The target is a GyrI-like small molecule binding domain-containing protein from Treponema, possibly a single domain of it.

Target sequence: MAGYDCTDKQKAETFGLSVMHIPEAEYAVVQLKGPVPDCIHQGWKYVMDTFFPEQGYRHAGTPDFEVYKEGDMYDKNYNMELWVPIIKE

Starting nanobody (VHH) sequence: EVQLQASGGGLVQAGGSLRLSCAASGSFLRIIYMAWYRQSPGKERELVAKSDGERITYADSVKGRFTISNDAAKNTVDLQMNSLKPEDTAVYYCNALARIRLAGRPVRASVWGQGTQVTVSS

This is the structural model for those sequences.
């Protein structure tokens, strides 16, 4: 389950991670593609193994979210978001 | 903003009781269900109990010992844990499936709170 995004910089960039700052919190918003739950697991692996250590963030301790969109969540082309609250180390 | 505020964890002797509480607040538009999950070291996170106010589901390992209860007016879910065993030692997570307002827009989301440690000593 691991390694999809960890071994290919081009695949990591198409993963679509962005950082969103809103007044109450800062979030890493990870664009996920693929069937649930695998896409969510791969998103977390990227966040924990790559994004956090390389950019110096940690989980802020407030809630995180799996944000679902319409469509077949078992489709390999299903799109959803993972919202991770972040704070700089 | 959404909050899932969990409390009630701690250290207890086998045979004892603990009550976990989780309160949902902030931009919850409609809660579909609230649940408790747990995760022991080296194991996958497992459902402990889930409630939508009408239907309740328990893991087989906790039936008869744990009771989930909702208060829809307060948007809380409690887990009363009786006859605790060392096997119940885990981090317990509050979870809600809900429509929420996130960054100004309504979304359907699974919301995960911070875990609370329960340790049952023999």
């Amino acid at each position: 389950m691991a390694g999809y995004d960890c071994t290919d910089k081009q695949k990591a960039e198409t993963f679509g991670l962005s950082v969103m700052h809103i007044p109450e919190a800062e979030y890493a918003v990870v664009q996920l593609k693929g069937p649930v739950p695998d896409c969510i697991h791969q998103g977390w692996k990227y966040v924990m193994d790559t994004f956090f250590p390389e950019q110096g963030y940690r989980h802020a301790g407030t809630p995180d979210f799996e944000v679902y969109k319409e469509g077949d969540m078992y489709d390999k082309n299903y799109n959803m978001e993972l919202w991770v609250p972040i704070i700089k180390e | 903003e959404v909050q899932l505020q969990a409390s009630g964890g701690g250290l207890v002797q086998a045979g004892g009781s603990l009550r976990l509480s989780c309160a949902a607040s902030g931009s919850f538009l409609r809660i579909i269900y609230m649940a408790w999950y747990r995760q022991s070291p080296g194991k996958e996170r497992e459902l402990v109990a889930k409630s939508d106010g009408e239907r309740i589901t328990y893991a087989d390992s906790v039936k008869g010992r744990f009771t989930i209860s909702n208060d829809a007016a307060k948007n809380t879910v409690d887990l009363q844990m009786n006859s605790l065993k060392p096997e119940d030692t885990a981090v317990y997570y509050c979870n809600a499936l809900a429509r929420i307002r996130l960054a100004g827009r309504p979304v359907r989301a699974s919301v995960w709170g911070q875990g609370t440690q329960v340790t049952v000593s023999s």

The site centres on a target strand running from D64 to Y68, with E81 and W83 nearby. The binder pairs with this strand through backbone hydrogen bonds from R108 and S110 in CDR3 and W112 in the framework, while its nonpolar side chains cover target F65, V67 and W83. Numbering is sequential along each chain, not an antibody scheme.

All structures and binding changes here are computed, not measured. Each design is made from the baseline, the best sequence so far.

## Design 1: I100K, R105K

Variant I100K with R105K, scored against the target: a large predicted loss in affinity. In the baseline, binder I100 rests on target F65, and R105 forms a salt bridge with target E81. The variant cannot be placed reliably. Lysine keeps the charge at 105 but puts one into a nonpolar contact at 100, the likelier problem, though neither substitution is isolated.

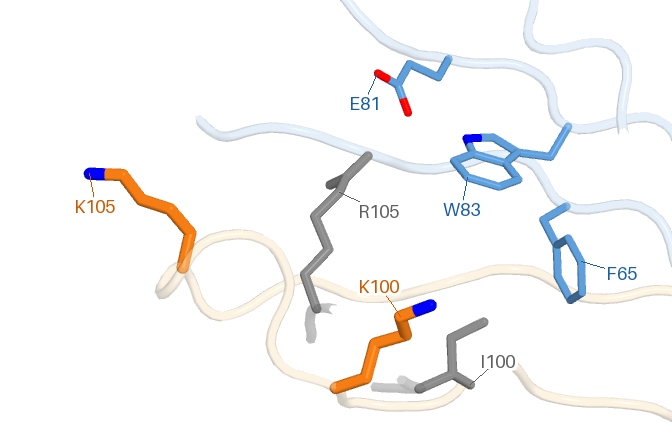
I100K and R105K overlaid on the baseline pose near target F65, E81 and W83, with old side chains gray, new ones orange and target residues blue. Dashes in these pictures mark polar contacts in a single prediction; the description keeps to bonds found in a majority of the models.

## Design 2: L102I, S110I

The short version for L102I with S110I: much worse predicted binding. Binder L102 lies against target F65 and W83, and S110 pairs with the backbone of target E66. With both replaced, no dependable complex emerges. Each isoleucine branches close to the backbone, and either may fit poorly.

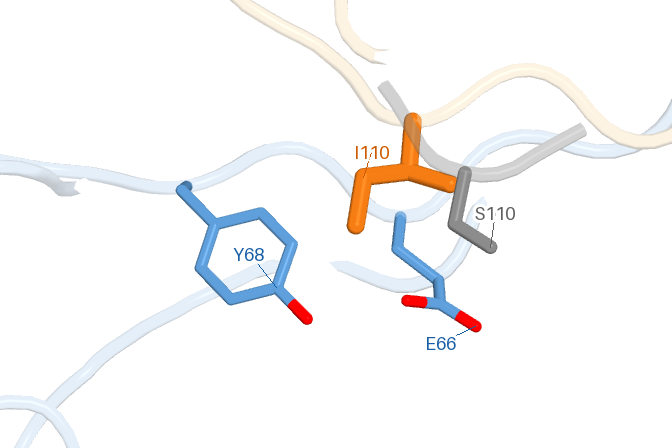
S110I beside target E66 and Y68.

## Design 3: R105F, A109K

Predicted binding verdict, R105F and A109K in the binder: greatly worsened. Phenylalanine cannot keep the salt bridge to target E81, and lysine replaces a methyl group nestled against target V67. The binder's position becomes uncertain, so contacts cannot apportion the loss.

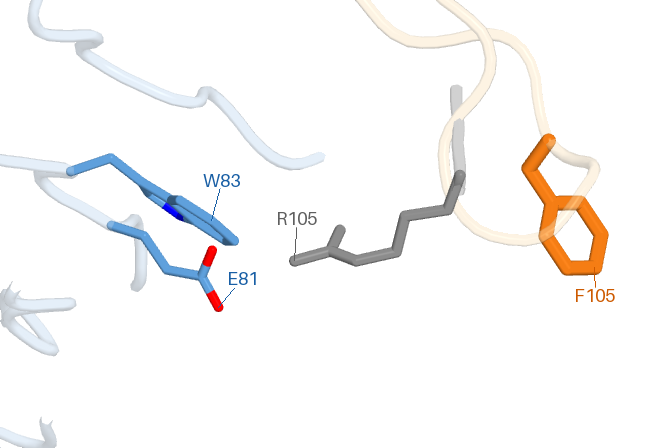
R105F overlaid on the baseline pose, with target E81 and W83.

## Design 4: S110Y

If the binder is given S110Y, it is expected to bind the target worse. Y110 keeps the backbone hydrogen bond and packing with target E66 and also reaches target Y68, while binder R108 stops leaning on that ring. The tyrosine may compete with its neighbour for space.

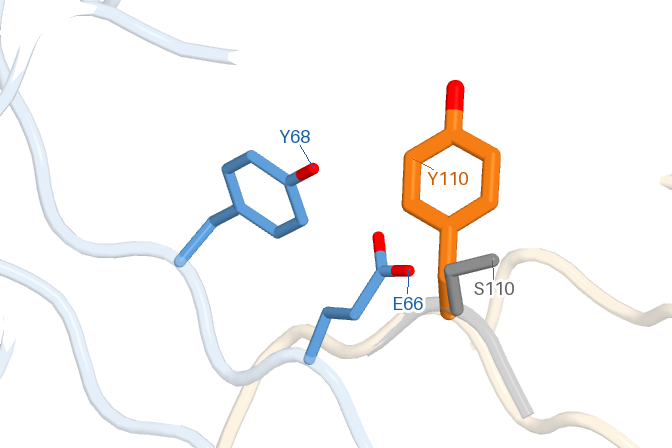
S110Y beside target E66 and Y68.

## Design 5: L102V, S110R

Variant L102V with S110R, scored against the target: a large computed loss in affinity. V102 still touches target F65 and W83, and R110 adds a salt bridge to target E66 and contact with Y68. But the binder shifts: its A109 now meets target F65, while its A103, R105 and Q114 lose target W83, E81 and G61, respectively. These losses appear to outweigh the new charge pair.

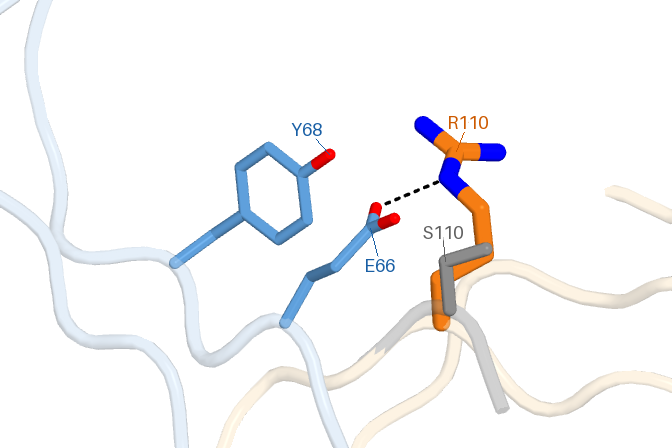
S110R beside target E66 and Y68.

## Design 6: V107W

The short version for V107W: much worse modelled binding. Binder V107 makes a compact nonpolar contact with target V67, whereas the tryptophan variant finds no convincing placement. The indole may be too large for this spot.

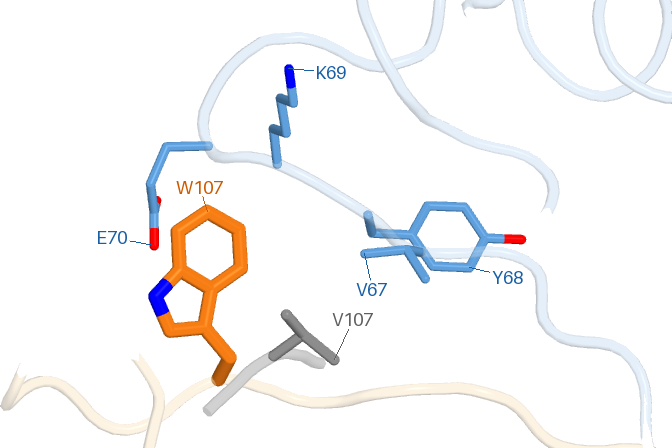
V107W overlaid on the baseline pose, with target V67, Y68, K69 and E70.

## Design 7: R105L, A109G

Predicted binding verdict, R105L and A109G in the binder: sharply worsened. The substitutions remove the charge facing target E81 and the methyl touching target V67, and the docking becomes unreliable. Glycine could also loosen the stretch of CDR3 that pairs with the target strand.

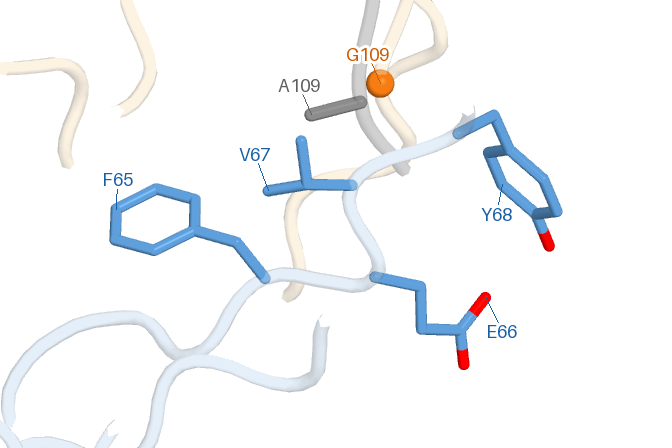
A109G overlaid on the baseline pose, along target F65 to Y68.

## Design 8: A109K

Given A109K alone, the binder is expected to bind far worse. A long, charged side chain replaces the alanine against target V67, probably without enough room, and no trustworthy pose results. This substitution could by itself account for design 3.

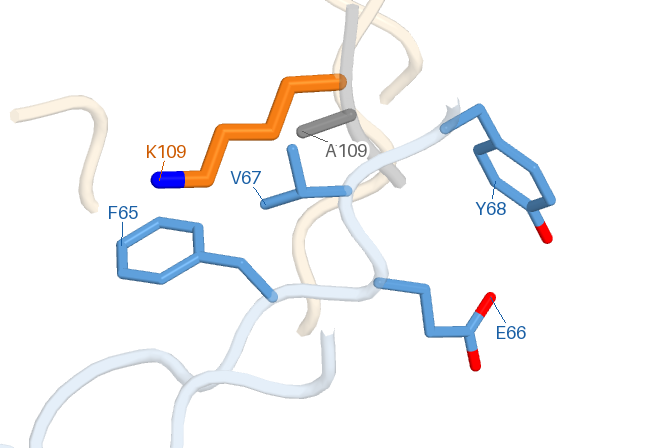
A109K overlaid on the baseline pose, along target F65 to Y68.

## Design 9: A103S

Variant A103S, scored against the target: essentially no change in predicted affinity. Serine keeps alanine's contact with target W83 and adds a hydrogen bond to target E24. That bond may only repay the cost of taking the hydroxyl out of water. The starting sequence remains the baseline.

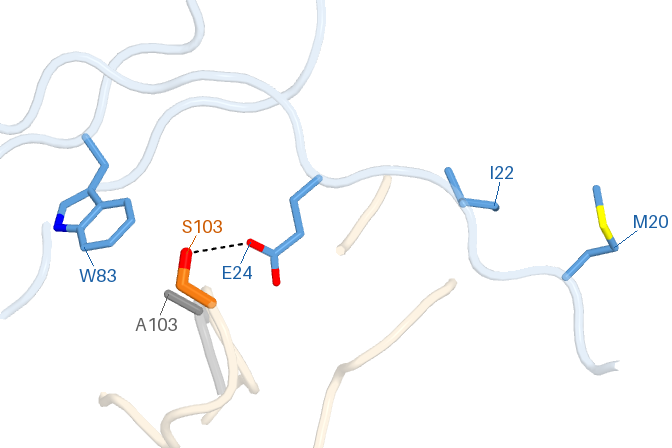
A103S among target M20, I22, E24 and W83.

## Design 10: R108T

The short version for R108T: better predicted binding. Threonine retains the backbone hydrogen bond to target Y68 but gives up arginine's packing on it, so contacts alone do not explain the gain. Threonine favors extended backbones and may steady the strand pairing. R108T enters the baseline.

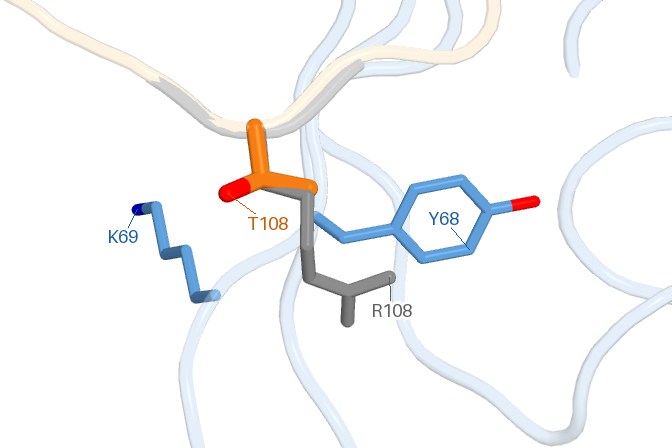
R108T beside target Y68 and K69.

## Design 11: T108P

Computed binding verdict, T108P in the binder: greatly worsened. T108 bonds to target Y68 through its backbone, while the proline variant has no well-defined binding mode. Proline lacks an amide hydrogen and restricts the chain, either of which could break the pairing. T108 stays.

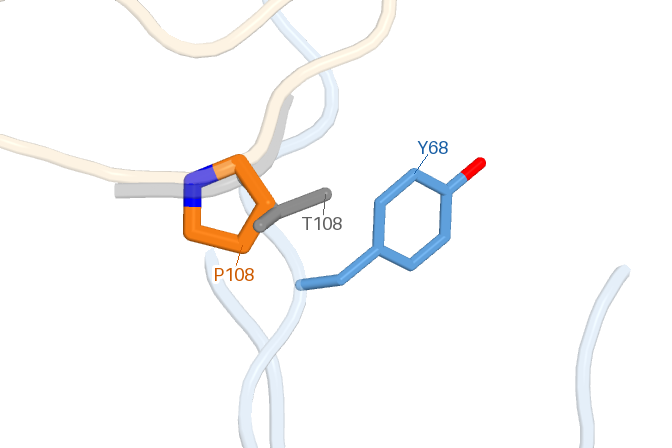
T108P beside target Y68.

## Design 12: V107I

If the binder is given V107I, it is predicted to bind far worse. Isoleucine adds just one carbon to the side chain facing target V67, yet the complex is no longer modelled with confidence. Together with V107W, this suggests a tight size limit.

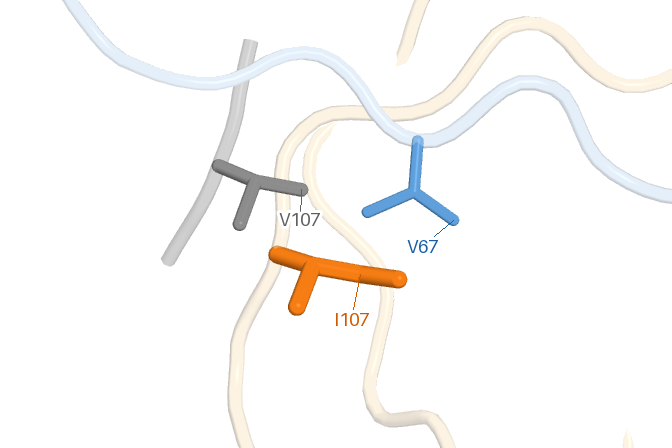
V107I beside target V67.

## Design 13: L97F

Variant L97F, scored against the target: a predicted gain in affinity. L97, in the binder's CDR3, has no consistent target contact, whereas F97 reaches target Y68. The larger, aromatic side chain plausibly fills a gap beside the tyrosine ring. L97F joins R108T in the baseline.

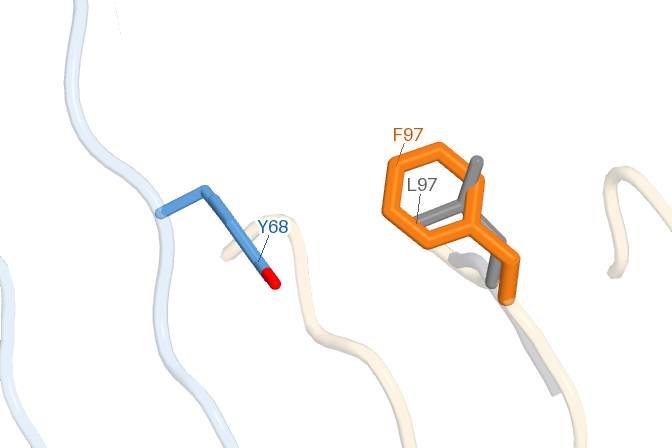
L97F beside target Y68.

## Design 14: A109R, S110Y

The short version for A109R with S110Y: much worse expected binding. The small residues against target V67 and E66 both become bulky, leaving the binder's placement unresolved. S110Y is already unfavorable alone, and arginine probably shares lysine's difficulty at 109.

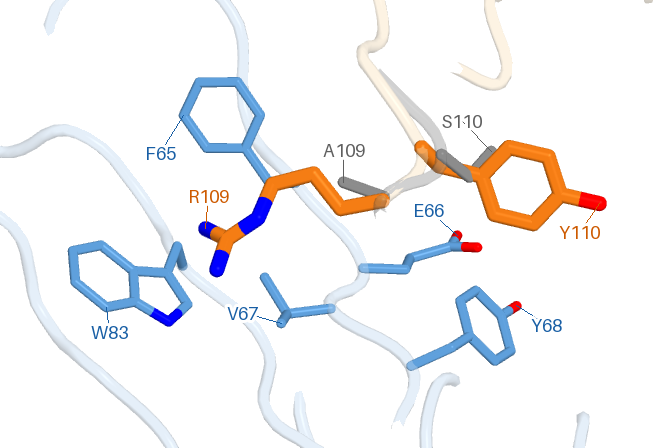
A109R and S110Y overlaid on the baseline pose, with target F65 to Y68 and W83.

## Design 15: R105L

Predicted binding verdict, R105L in the binder: about steady. The salt bridge to target E81 disappears and leucine finds no lasting partner, so the bridge seems to contribute little. This points toward A109G as the trouble in design 7, although the baseline has since changed. R105 is retained.

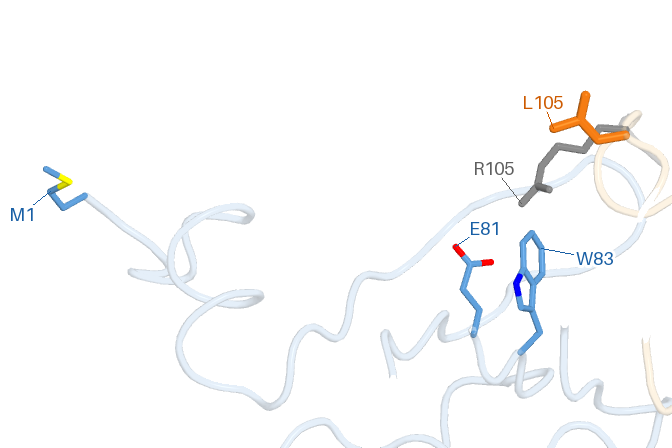
R105L near target M1, E81 and W83.

## Design 16: I100L, S110Y

Given I100L and S110Y, the binder is expected to bind worse. L100 still covers target F65, and Y110 again holds target E66 while reaching Y68, but the binder moves on the target. The outcome resembles S110Y alone, leaving the effect of I100L unclear.

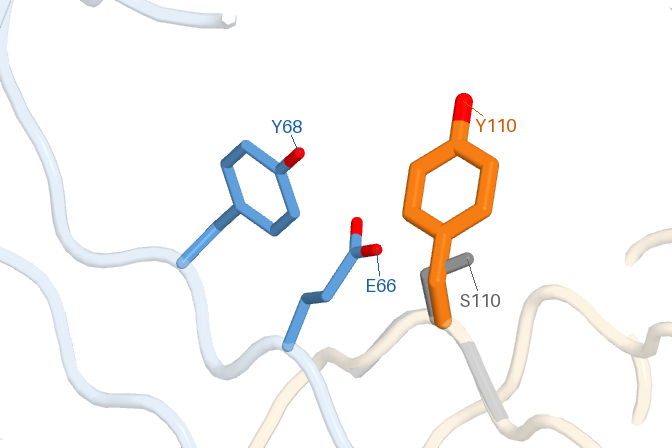
S110Y with target E66 and Y68.

## Design 17: A103K, P106D

Variant A103K with P106D, scored against the target: a computed gain in affinity. In the current baseline, binder A103 touches target I22 and W83. K103 leaves I22, keeps W83, and adds a salt bridge to target E24, a hydrogen bond to the A25 backbone and packing against Y27. Binder E1 also gains a hydrogen bond and packing with target Y27.

Lysine suits this patch, offering a nonpolar stem to the rings and a charged tip to the acid. Binder position 106 has no stable target contact before or after, but replacing proline could reshape CDR3, so the credit cannot be divided. Both substitutions enter the baseline.

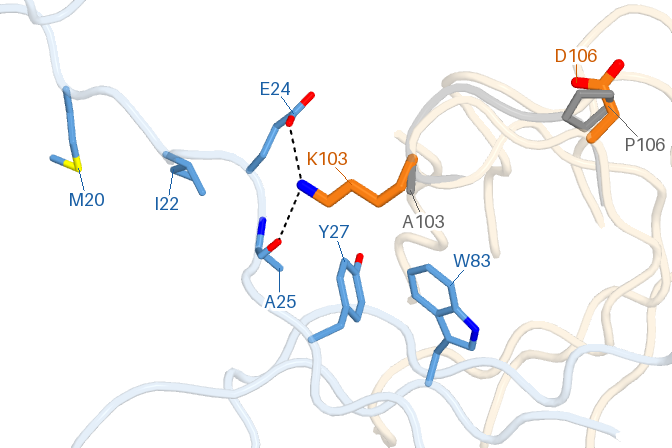
A103K and P106D, with target I22, E24, A25, Y27 and W83.

## Final design

The best design carries L97F, A103K, P106D and R108T. It is predicted to bind far better than the start, with a confidently modelled interface.

Final sequence: EVQLQASGGGLVQAGGSLRLSCAASGSFLRIIYMAWYRQSPGKERELVAKSDGERITYADSVKGRFTISNDAAKNTVDLQMNSLKPEDTAVYYCNAFARIRLKGRDVTASVWGQGTQVTVSS

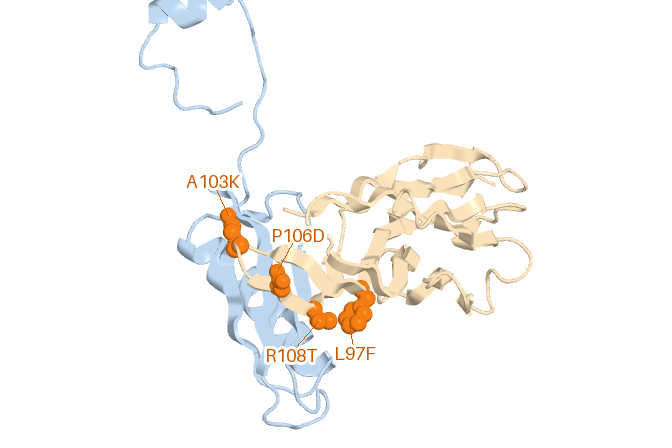
The final complex, with the target pale blue, the binder pale orange and the side chains of L97F, A103K, P106D and R108T as orange spheres.

## What the target wants

The predictions favor an extended binder strand whose backbone at 108, 110 and 112 pairs with target Y68, E66 and D64. Compact side chains suit its CDR3 stretch: valine at 107 and alanine at 109 against target V67, threonine at 108 and serine at 110. Nonpolar binder V2, I100, L102 and V111 cover target F65, with L102 also meeting W83.

Around this core, the predictions favor phenylalanine at 97 against target Y68, and lysine at 103 toward target E24 and Y27, tested only alongside aspartate at 106. The salt bridge from binder R105 looks dispensable.

They disfavor larger residues at 107 or 110, proline at 108, and long positive side chains at 109. Glycine at 109, charge at 100 and β-branched residues at 102 also look risky, though that evidence comes only from paired substitutions.